Scientist: The target is a DUF2199 domain-containing protein from Alphaproteobacteria: MPMSFICSTCGQTHEGFPALAFKAPAPWDWASEEERAANWKLQSDFCRFKDTDFYVRAVLALPIIGSDQTLEFGVWSTLSRTNFDRYWDSFEDDDQSKLGPMFGWFSNALPGYPETMGLKCQVLPQDHRQRPEVELEPTDHPLAIHQREGITLDEAAEYYHAHVAG

The starting binder is a nanobody, numbered sequentially like the target: EVQLVESGGGQVETGGSLRLSCQASGSLSSLWLVAWFRQRPGKEREFVATIFIVSGRITYGSSVKGRFTISRDNAKSTVYLQMNSLKPEDTAVYYCYAPKGEEVSWGQGTQVTVSS

Computed backbone of the complex, before any changes:
Amino acid sequence: MPMSFICSTCGQTHEGFPALAFKAPAPWDWASEEERAANWKLQSDFCRFKDTDFYVRAVLALPIIGSDQTLEFGVWSTLSRTNFDRYWDSFEDDDQSKLGPMFGWFSNALPGYPETMGLKCQVLPQDHRQRPEVELEPTDHPLAIHQREGITLDEAAEYYHAHVAG
Amino acid sequence: EVQLVESGGGQVETGGSLRLSCQASGSLSSLWLVAWFRQRPGKEREFVATIFIVSGRITYGSSVKGRFTISRDNAKSTVYLQMNSLKPEDTAVYYCYAPKGEEVSWGQGTQVTVSS
């Protein structure tokens, strides 16, 4: 249940924190318009470069300490050809959780963190036609620490005002 | 390379319970996750449950949620699958699974048969 609170950064009342969402994996953003047209295919939940590189849209959630709320990011991860095909072939199913965890490389650079491109992750397909979730490898990278330990409400508010609402 | 050995399979009546064990050759703390998959007759291998070792996150396949519980014993380097309210549809070979980097290790499997 989301709760309102008085933000320590701006002094106003907020009703939680909207997700920051990336429309594409970073390599798509790096490509020229000519290369995108020639070699890339981007859809809402899928992206591919030729027949060699495959990406899926997923959710990274950072728990907020002392709350039921999360700071959520719409992100992209690679998948192997085999796992991409498994996910693609079952996309119309109500429940893809039967696929289980799938290795991937985190494919967005999140502002406010040291380089996040290339972090190892597990992509977890979900039931009820929800997007897969991402669990980062438990390293000392600050984003991985935040995912497993949570962030404070003040940290979430600061992030929101610095990178989402600003 | 991680060696995984499953045990605890057998035959049980509908509504019954079984506990499967997956013993890893090294410390569980060196693993990212341990998962259970199963292969029902005539079907592809499907995900059952996983536990992420460091974070403690647990997820279940929708067909077993509420009936199966995954747990671990670090001292014994063992992950368990407690299977309750078993149905004939749970009849399968159950496999333990652990990724190591980009490689994966599978156990040899243990048969679970649920009679009607």

All structures and binding changes here are computed predictions, not measurements.

If I introduce F52Y+R57K into the binder, does predicted binding go down?

Colleague: No, it goes up, and this variant becomes the template. In CDR2, Lys57 keeps the salt bridges that arginine makes with the target's Glu133 and Glu135. Tyr52 still touches Glu135 but gives up Gln122 and Leu124. The binder's Thr59 picks up Leu124, while its Ser55 loses a hydrogen bond to Glu135. These exchanges don't readily explain the gain.

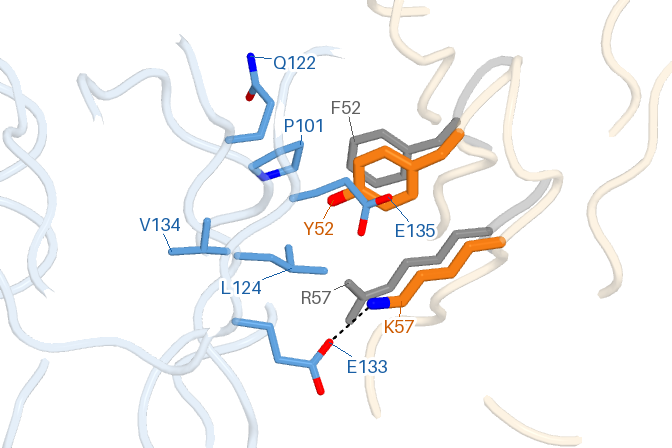
F52Y+R57K near the target's Gln122, Leu124, Glu133 and Glu135, with old side chains gray, new ones orange and target residues blue. The close-ups each come from a single predicted structure, whose polar contacts are dashed; the text goes by what most predictions agree on, which may be fewer bonds.

Scientist: If S55R+P99A were the only difference from the template, would predicted binding remain the same?

Colleague: No, it would increase, so both mutations carry forward. Ser55 in CDR2 touches only the target's Arg148. The longer arginine also reaches Gln147 and Glu135, forming a salt bridge with the latter, and the binder's Tyr52 regains Gln122. Position 99 in CDR3 just grazes Gln122 either way. The new charge pair is the likelier cause, though it isn't tested alone.

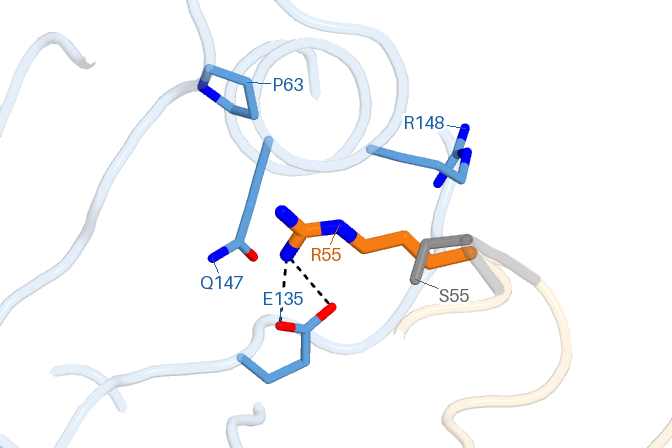
S55R with the target's Glu135, Gln147 and Arg148.

Scientist: How would you classify the predicted effect of L33Y+G101R on binding?

Colleague: Greatly decreased, with no reliable placement of the binder. In the template, Leu33 of CDR1 rests against the target's Pro101 and Gln122, while Gly101 of CDR3 skims Phe103 and Glu137. Both replacements are bulkier, so crowding is plausible, but there are no trustworthy new contacts to check. The template stays.

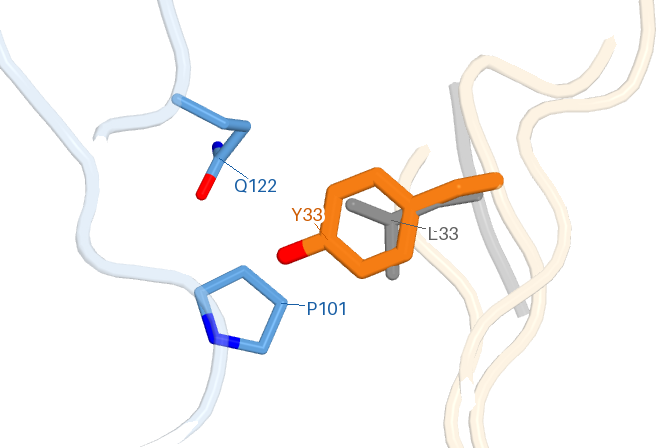
L33Y with the target's Pro101 and Gln122.

Scientist: I'm deciding whether to order W32S+Y52F. Is it predicted to bind better or worse than the template?

Colleague: Better, and it becomes the new template. Trp32 in CDR1 covers the target's Phe103, Lys120 to Gln122, and Leu136 to Pro138, whereas serine makes no lasting contact. The restored Phe52 recovers Leu124 alongside Gln122 and Glu135. The binder's Gly101 gains a backbone hydrogen bond to Gln122, though its Glu102 loses Trp105. Removing the bulky ring may let CDR3 settle, or the phenylalanine may be responsible. Either way, a broadly contacting residue proves dispensable in this combination.

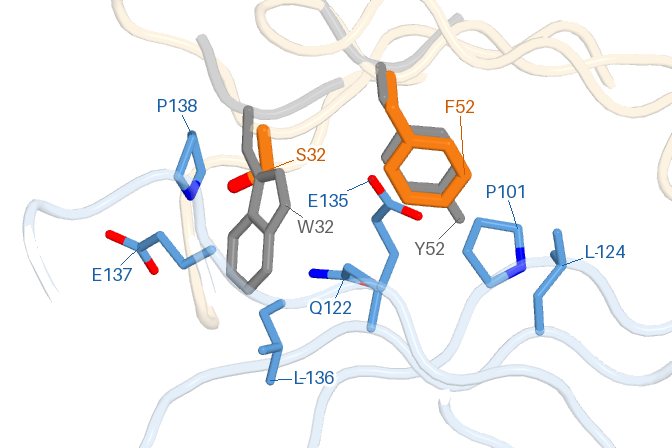
W32S+Y52F with the target's Gln122, Leu124 and Glu135 to Pro138.

Scientist: So if I introduce L33F+F52Q, does predicted binding go down?

Colleague: Yes, it drops sharply, and no dependable binding arrangement emerges. The binder's Leu33 and Phe52 both lean on the target's Gln122, with Phe52 extending to Leu124 and Glu135. Enlarging one and making the other polar probably disrupts this shared nonpolar patch, but their effects can't be separated.

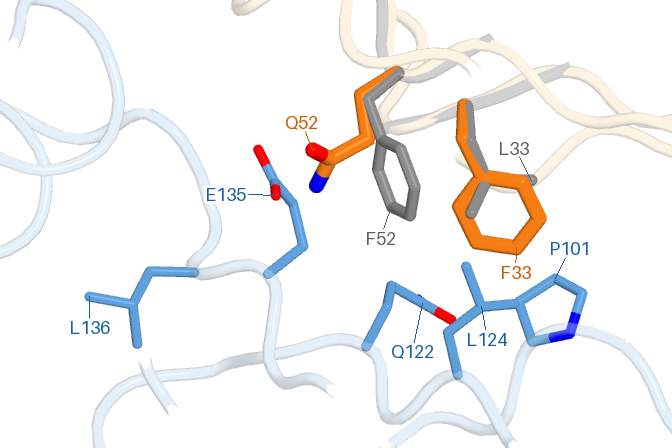
L33F+F52Q laid onto the template's pose, with the target's Pro101, Gln122, Leu124 and Glu135.

Scientist: With R55H+K57H as the only difference, would predicted binding stay the same?

Colleague: No, it would fall a long way. In the template, Arg55 pairs with the target's Glu135, and Lys57 now pairs only with Glu133. His55 manages a hydrogen bond to Glu135 and still touches Arg148, but loses Gln147. His57 hardly reaches either glutamate. Histidine is shorter and mostly uncharged at neutral pH, so losing both salt bridges is a likely explanation.

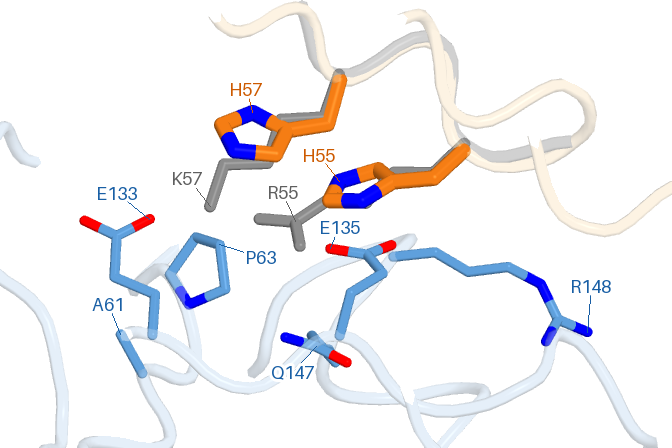
R55H+K57H with the target's Glu133, Glu135, Gln147 and Arg148.

Scientist: Does G101R+E102Q leave predicted binding increased, decreased or unchanged?

Colleague: Decreased, by a wide margin. In CDR3, Arg101 keeps the backbone hydrogen bond to the target's Gln122 and adds contacts with Lys120 and Glu137. Gln102 lies against Phe103 just as the glutamate does. The contacts don't account for the drop. Placing arginine near the positive Lys120, or losing glycine's flexibility, might contribute.

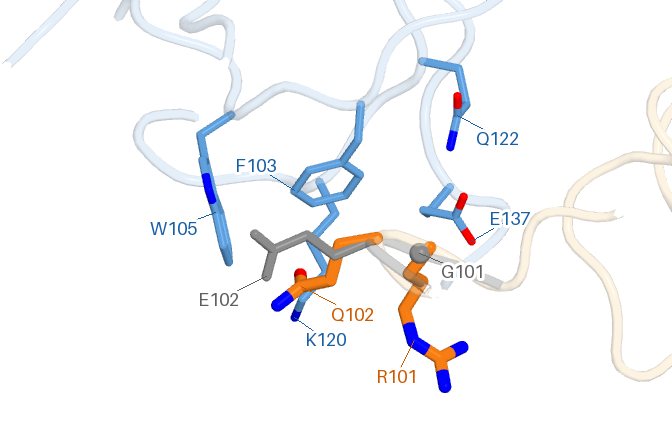
G101R+E102Q with the target's Phe103, Lys120, Gln122 and Glu137.

Scientist: Suppose I order L33G+R55K. Should I expect better or worse binding than the template's?

Colleague: Much worse, and the prediction can't settle where the binder sits. Glycine removes the side chain that meets the target's Pro101 and Gln122. Lysine keeps the charge at binder position 55, but lacks the broad, flat tip of the arginine that contacts Glu135, Gln147 and Arg148. Either loss could matter.

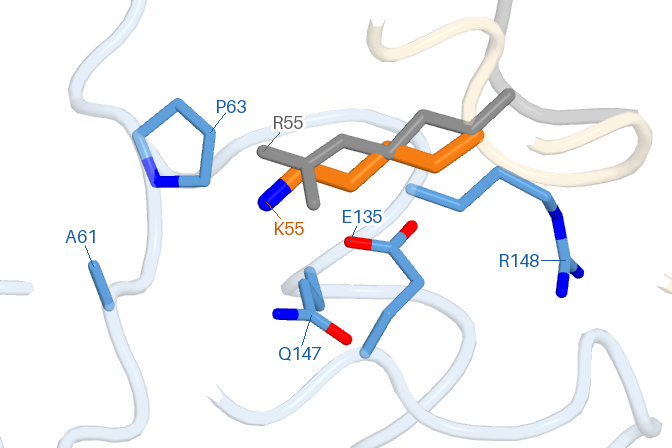
R55K laid onto the template's pose, with the target's Glu135, Gln147 and Arg148.

Scientist: If I put in R55Y+Y97F, does predicted binding drop?

Colleague: Yes, steeply. Tyr55 still lies against the target's Glu135 and Arg148, but the salt bridge and the Gln147 contact disappear. The binder's Lys57 picks up a contact with Glu135. At the base of CDR3, position 97 only brushes Pro101, with or without its hydroxyl. I suspect the missing arginine, since a neutral ring can fill space without balancing the glutamate's charge.

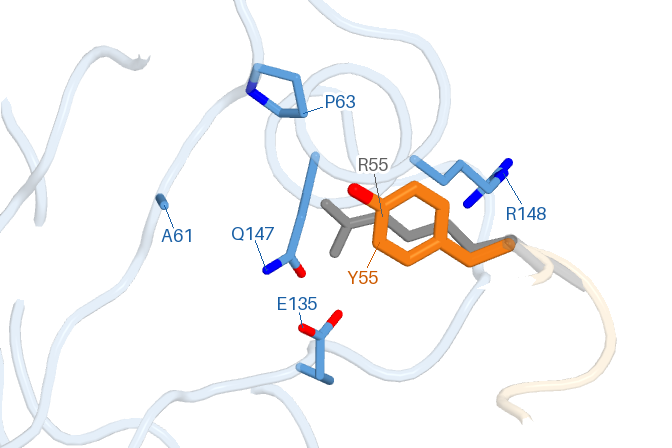
R55Y with the target's Glu135, Gln147 and Arg148.

Scientist: Would predicted binding hold steady if V54E+K57Q were the only change?

Colleague: No, it would decrease substantially. Glu54 in CDR2 keeps valine's contact with the target's Pro138 and also reaches Arg148, though without a salt bridge. Gln57 loses the bridge to Glu133 and finds no steady partner. Removing a positive charge while adding a negative one probably suits this glutamate-bearing strand poorly.

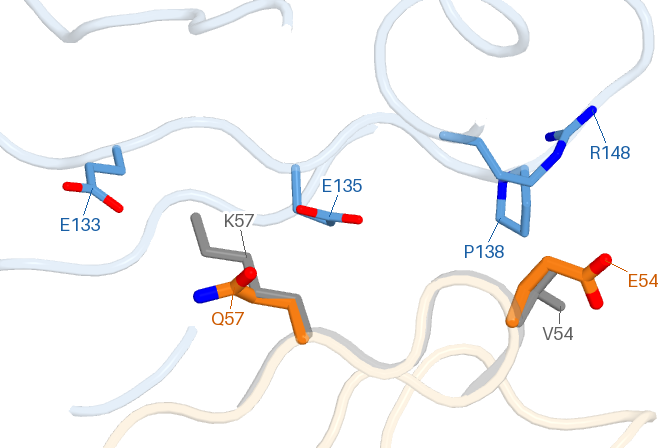
V54E+K57Q with the target's Glu133, Glu135, Pro138 and Arg148.

Scientist: How do you classify predicted binding with F52Y+V54F?

Colleague: Strongly decreased. Tyr52 again keeps the target's Glu135 while losing Gln122 and Leu124. Phe54, despite its size, touches only Pro138, as valine does. The binder's Phe47 gains Leu124, but its Arg55 loses close packing against Glu135. Tyrosine at 52 appears in earlier improved variants, so it isn't always harmful. The bulk at 54, or the combination in this template, may be unsettling CDR2.

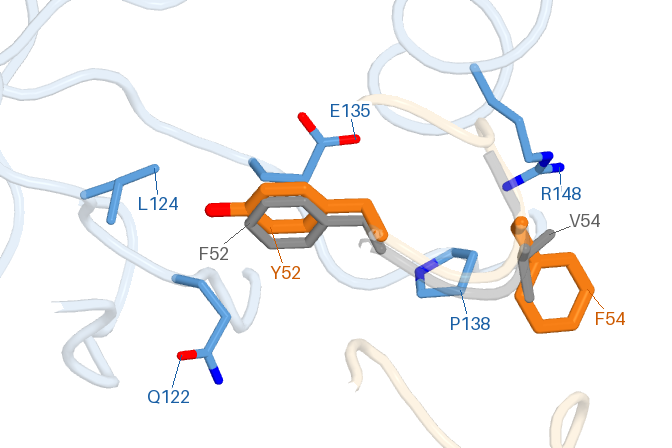
F52Y+V54F with the target's Gln122, Leu124, Glu135 and Pro138.

Scientist: I'm considering ordering L33K+R55I. Is its predicted binding better or worse?

Colleague: Far worse, with no credible docked structure. Lysine brings a charge to where the binder's Leu33 meets the target's Pro101, and isoleucine removes the charge that pairs with Glu135. Each site plausibly gets the chemistry better suited to the other.

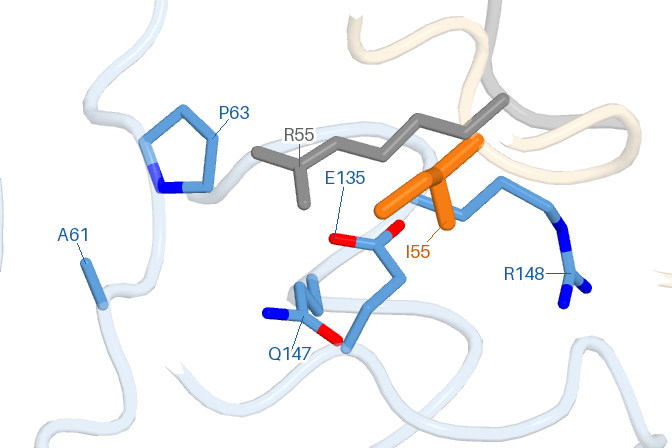
R55I laid onto the template's pose, with the target's Glu135, Gln147 and Arg148.

Scientist: And if I introduce L33G+Y97D, does predicted binding go down?

Colleague: Yes, heavily, and the binder's position is again uncertain. The template's Leu33 touches the target's Pro101 and Gln122, and its Tyr97 lies at the edge of Pro101. Deleting one side chain and replacing the other with a small acid probably strips nonpolar cover from that proline. This loss occurs even with Arg55 retained.

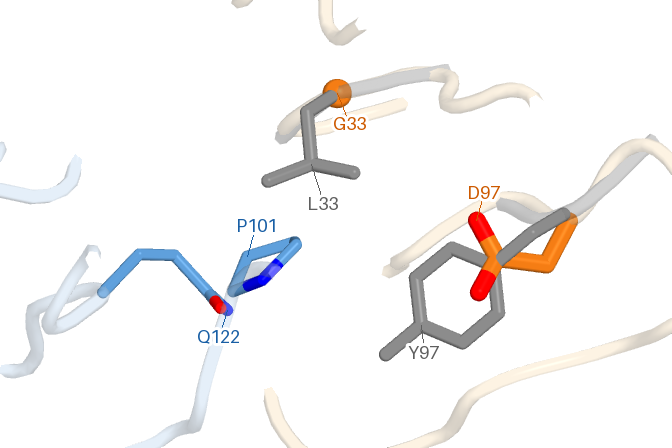
L33G+Y97D laid onto the template's pose, with the target's Pro101 and Gln122.

Scientist: If only L33P+R55L differed from the template, would predicted binding be the same?

Colleague: No, it would be much weaker, with no convincing model of the complex. Proline is nonpolar like the binder's Leu33, but it has less reach toward the target's Pro101 and Gln122 and may distort the backbone. Leucine at 55 cannot form a salt bridge with Glu135. Both are reasonable suspects.

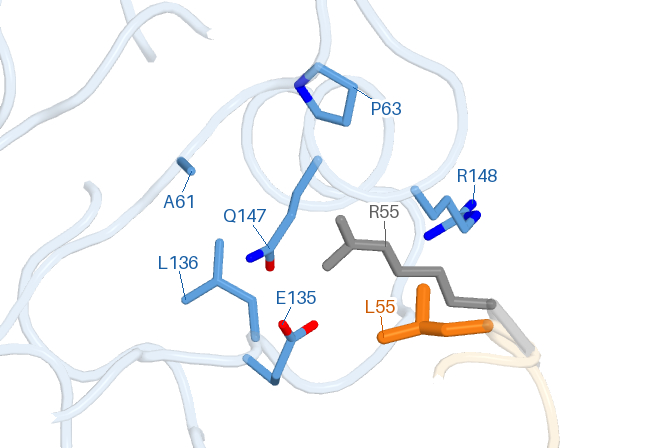
R55L with the target's Glu135, Gln147 and Arg148.

Scientist: Is the predicted effect of S32D+T50Y on binding an increase, a decrease or neither?

Colleague: A large decrease. Where Ser32 has no stable contact, aspartate puts a negative charge close to the target's Glu137. Thr50 in CDR2 only grazes Leu124, while tyrosine presses against both Leu124 and Pro101.

Other binder contacts shift too. Phe37 gains Pro101 and Glu102 regains Trp105, but Phe47 loses Pro101, Thr59 loses Leu124, and Ser62 loses its backbone hydrogen bond to Ser97. Charge repulsion and displacement by the new ring could both contribute.

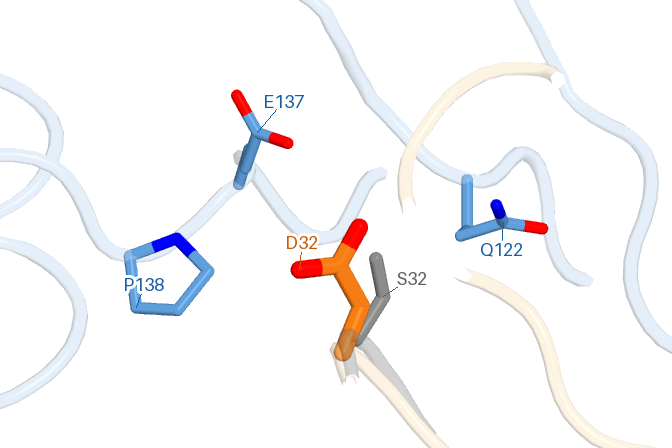
S32D with the target's Gln122, Glu137 and Pro138.

Scientist: Before I order V54M+R55K, is it predicted to bind better or worse?

Colleague: Considerably worse. Met54 keeps the target's Pro138 and adds Arg148. Lys55 touches only Arg148, losing Gln147 and the Glu135 salt bridge, although the binder's Lys57 gains a contact with Glu135. Positive charge alone seems insufficient at 55, and arginine's shape may matter, but the methionine could share the blame.

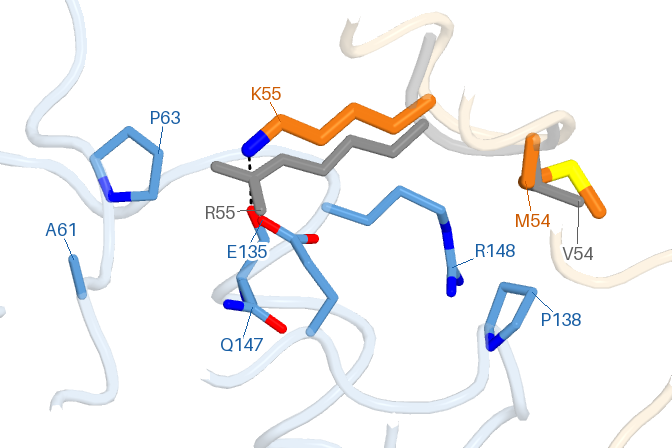
V54M+R55K with the target's Glu135, Pro138, Gln147 and Arg148.

Scientist: Which design comes out best overall?

Colleague: The template carrying W32S+S55R+R57K+P99A, with position 52 back to phenylalanine. It has a confidently modelled interface and is predicted to bind far better than the start: EVQLVESGGGQVETGGSLRLSCQASGSLSSLSLVAWFRQRPGKEREFVATIFIVRGKITYGSSVKGRFTISRDNAKSTVYLQMNSLKPEDTAVYYCYAAKGEEVSWGQGTQVTVSS

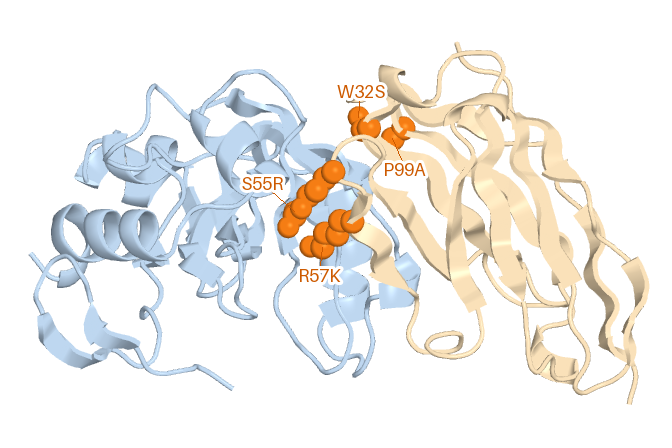
The final complex, with the target pale blue, the binder pale orange and side chains that differ from the start as orange spheres.

Scientist: What does this target want from a binder?

Colleague: The predictions favor positive side chains facing its acidic strand: arginine at binder position 55 for Glu135, and lysine or arginine at 57 for Glu133. They also favor moderately sized nonpolar residues, with Leu33 against the target's Pro101 and Gln122, Phe52 across Gln122, Leu124 and Glu135, and Val54 on Pro138. A small, neutral residue suits binder position 32, and Gly101 supplies a backbone hydrogen bond to Gln122.

The framework contributes too, though it is never varied. The binder's Phe37 and Phe47 meet the target's Ser97 to Pro101 stretch, and Ser62 hydrogen-bonds to Asp95 and Ser97.

The predictions argue against replacing the binder's Leu33 or Arg55, removing the charge at 57, adding acids at 32 or 54, and adding bulk at 50, 54 or 101. Every variant changes two residues, so these preferences remain inferences.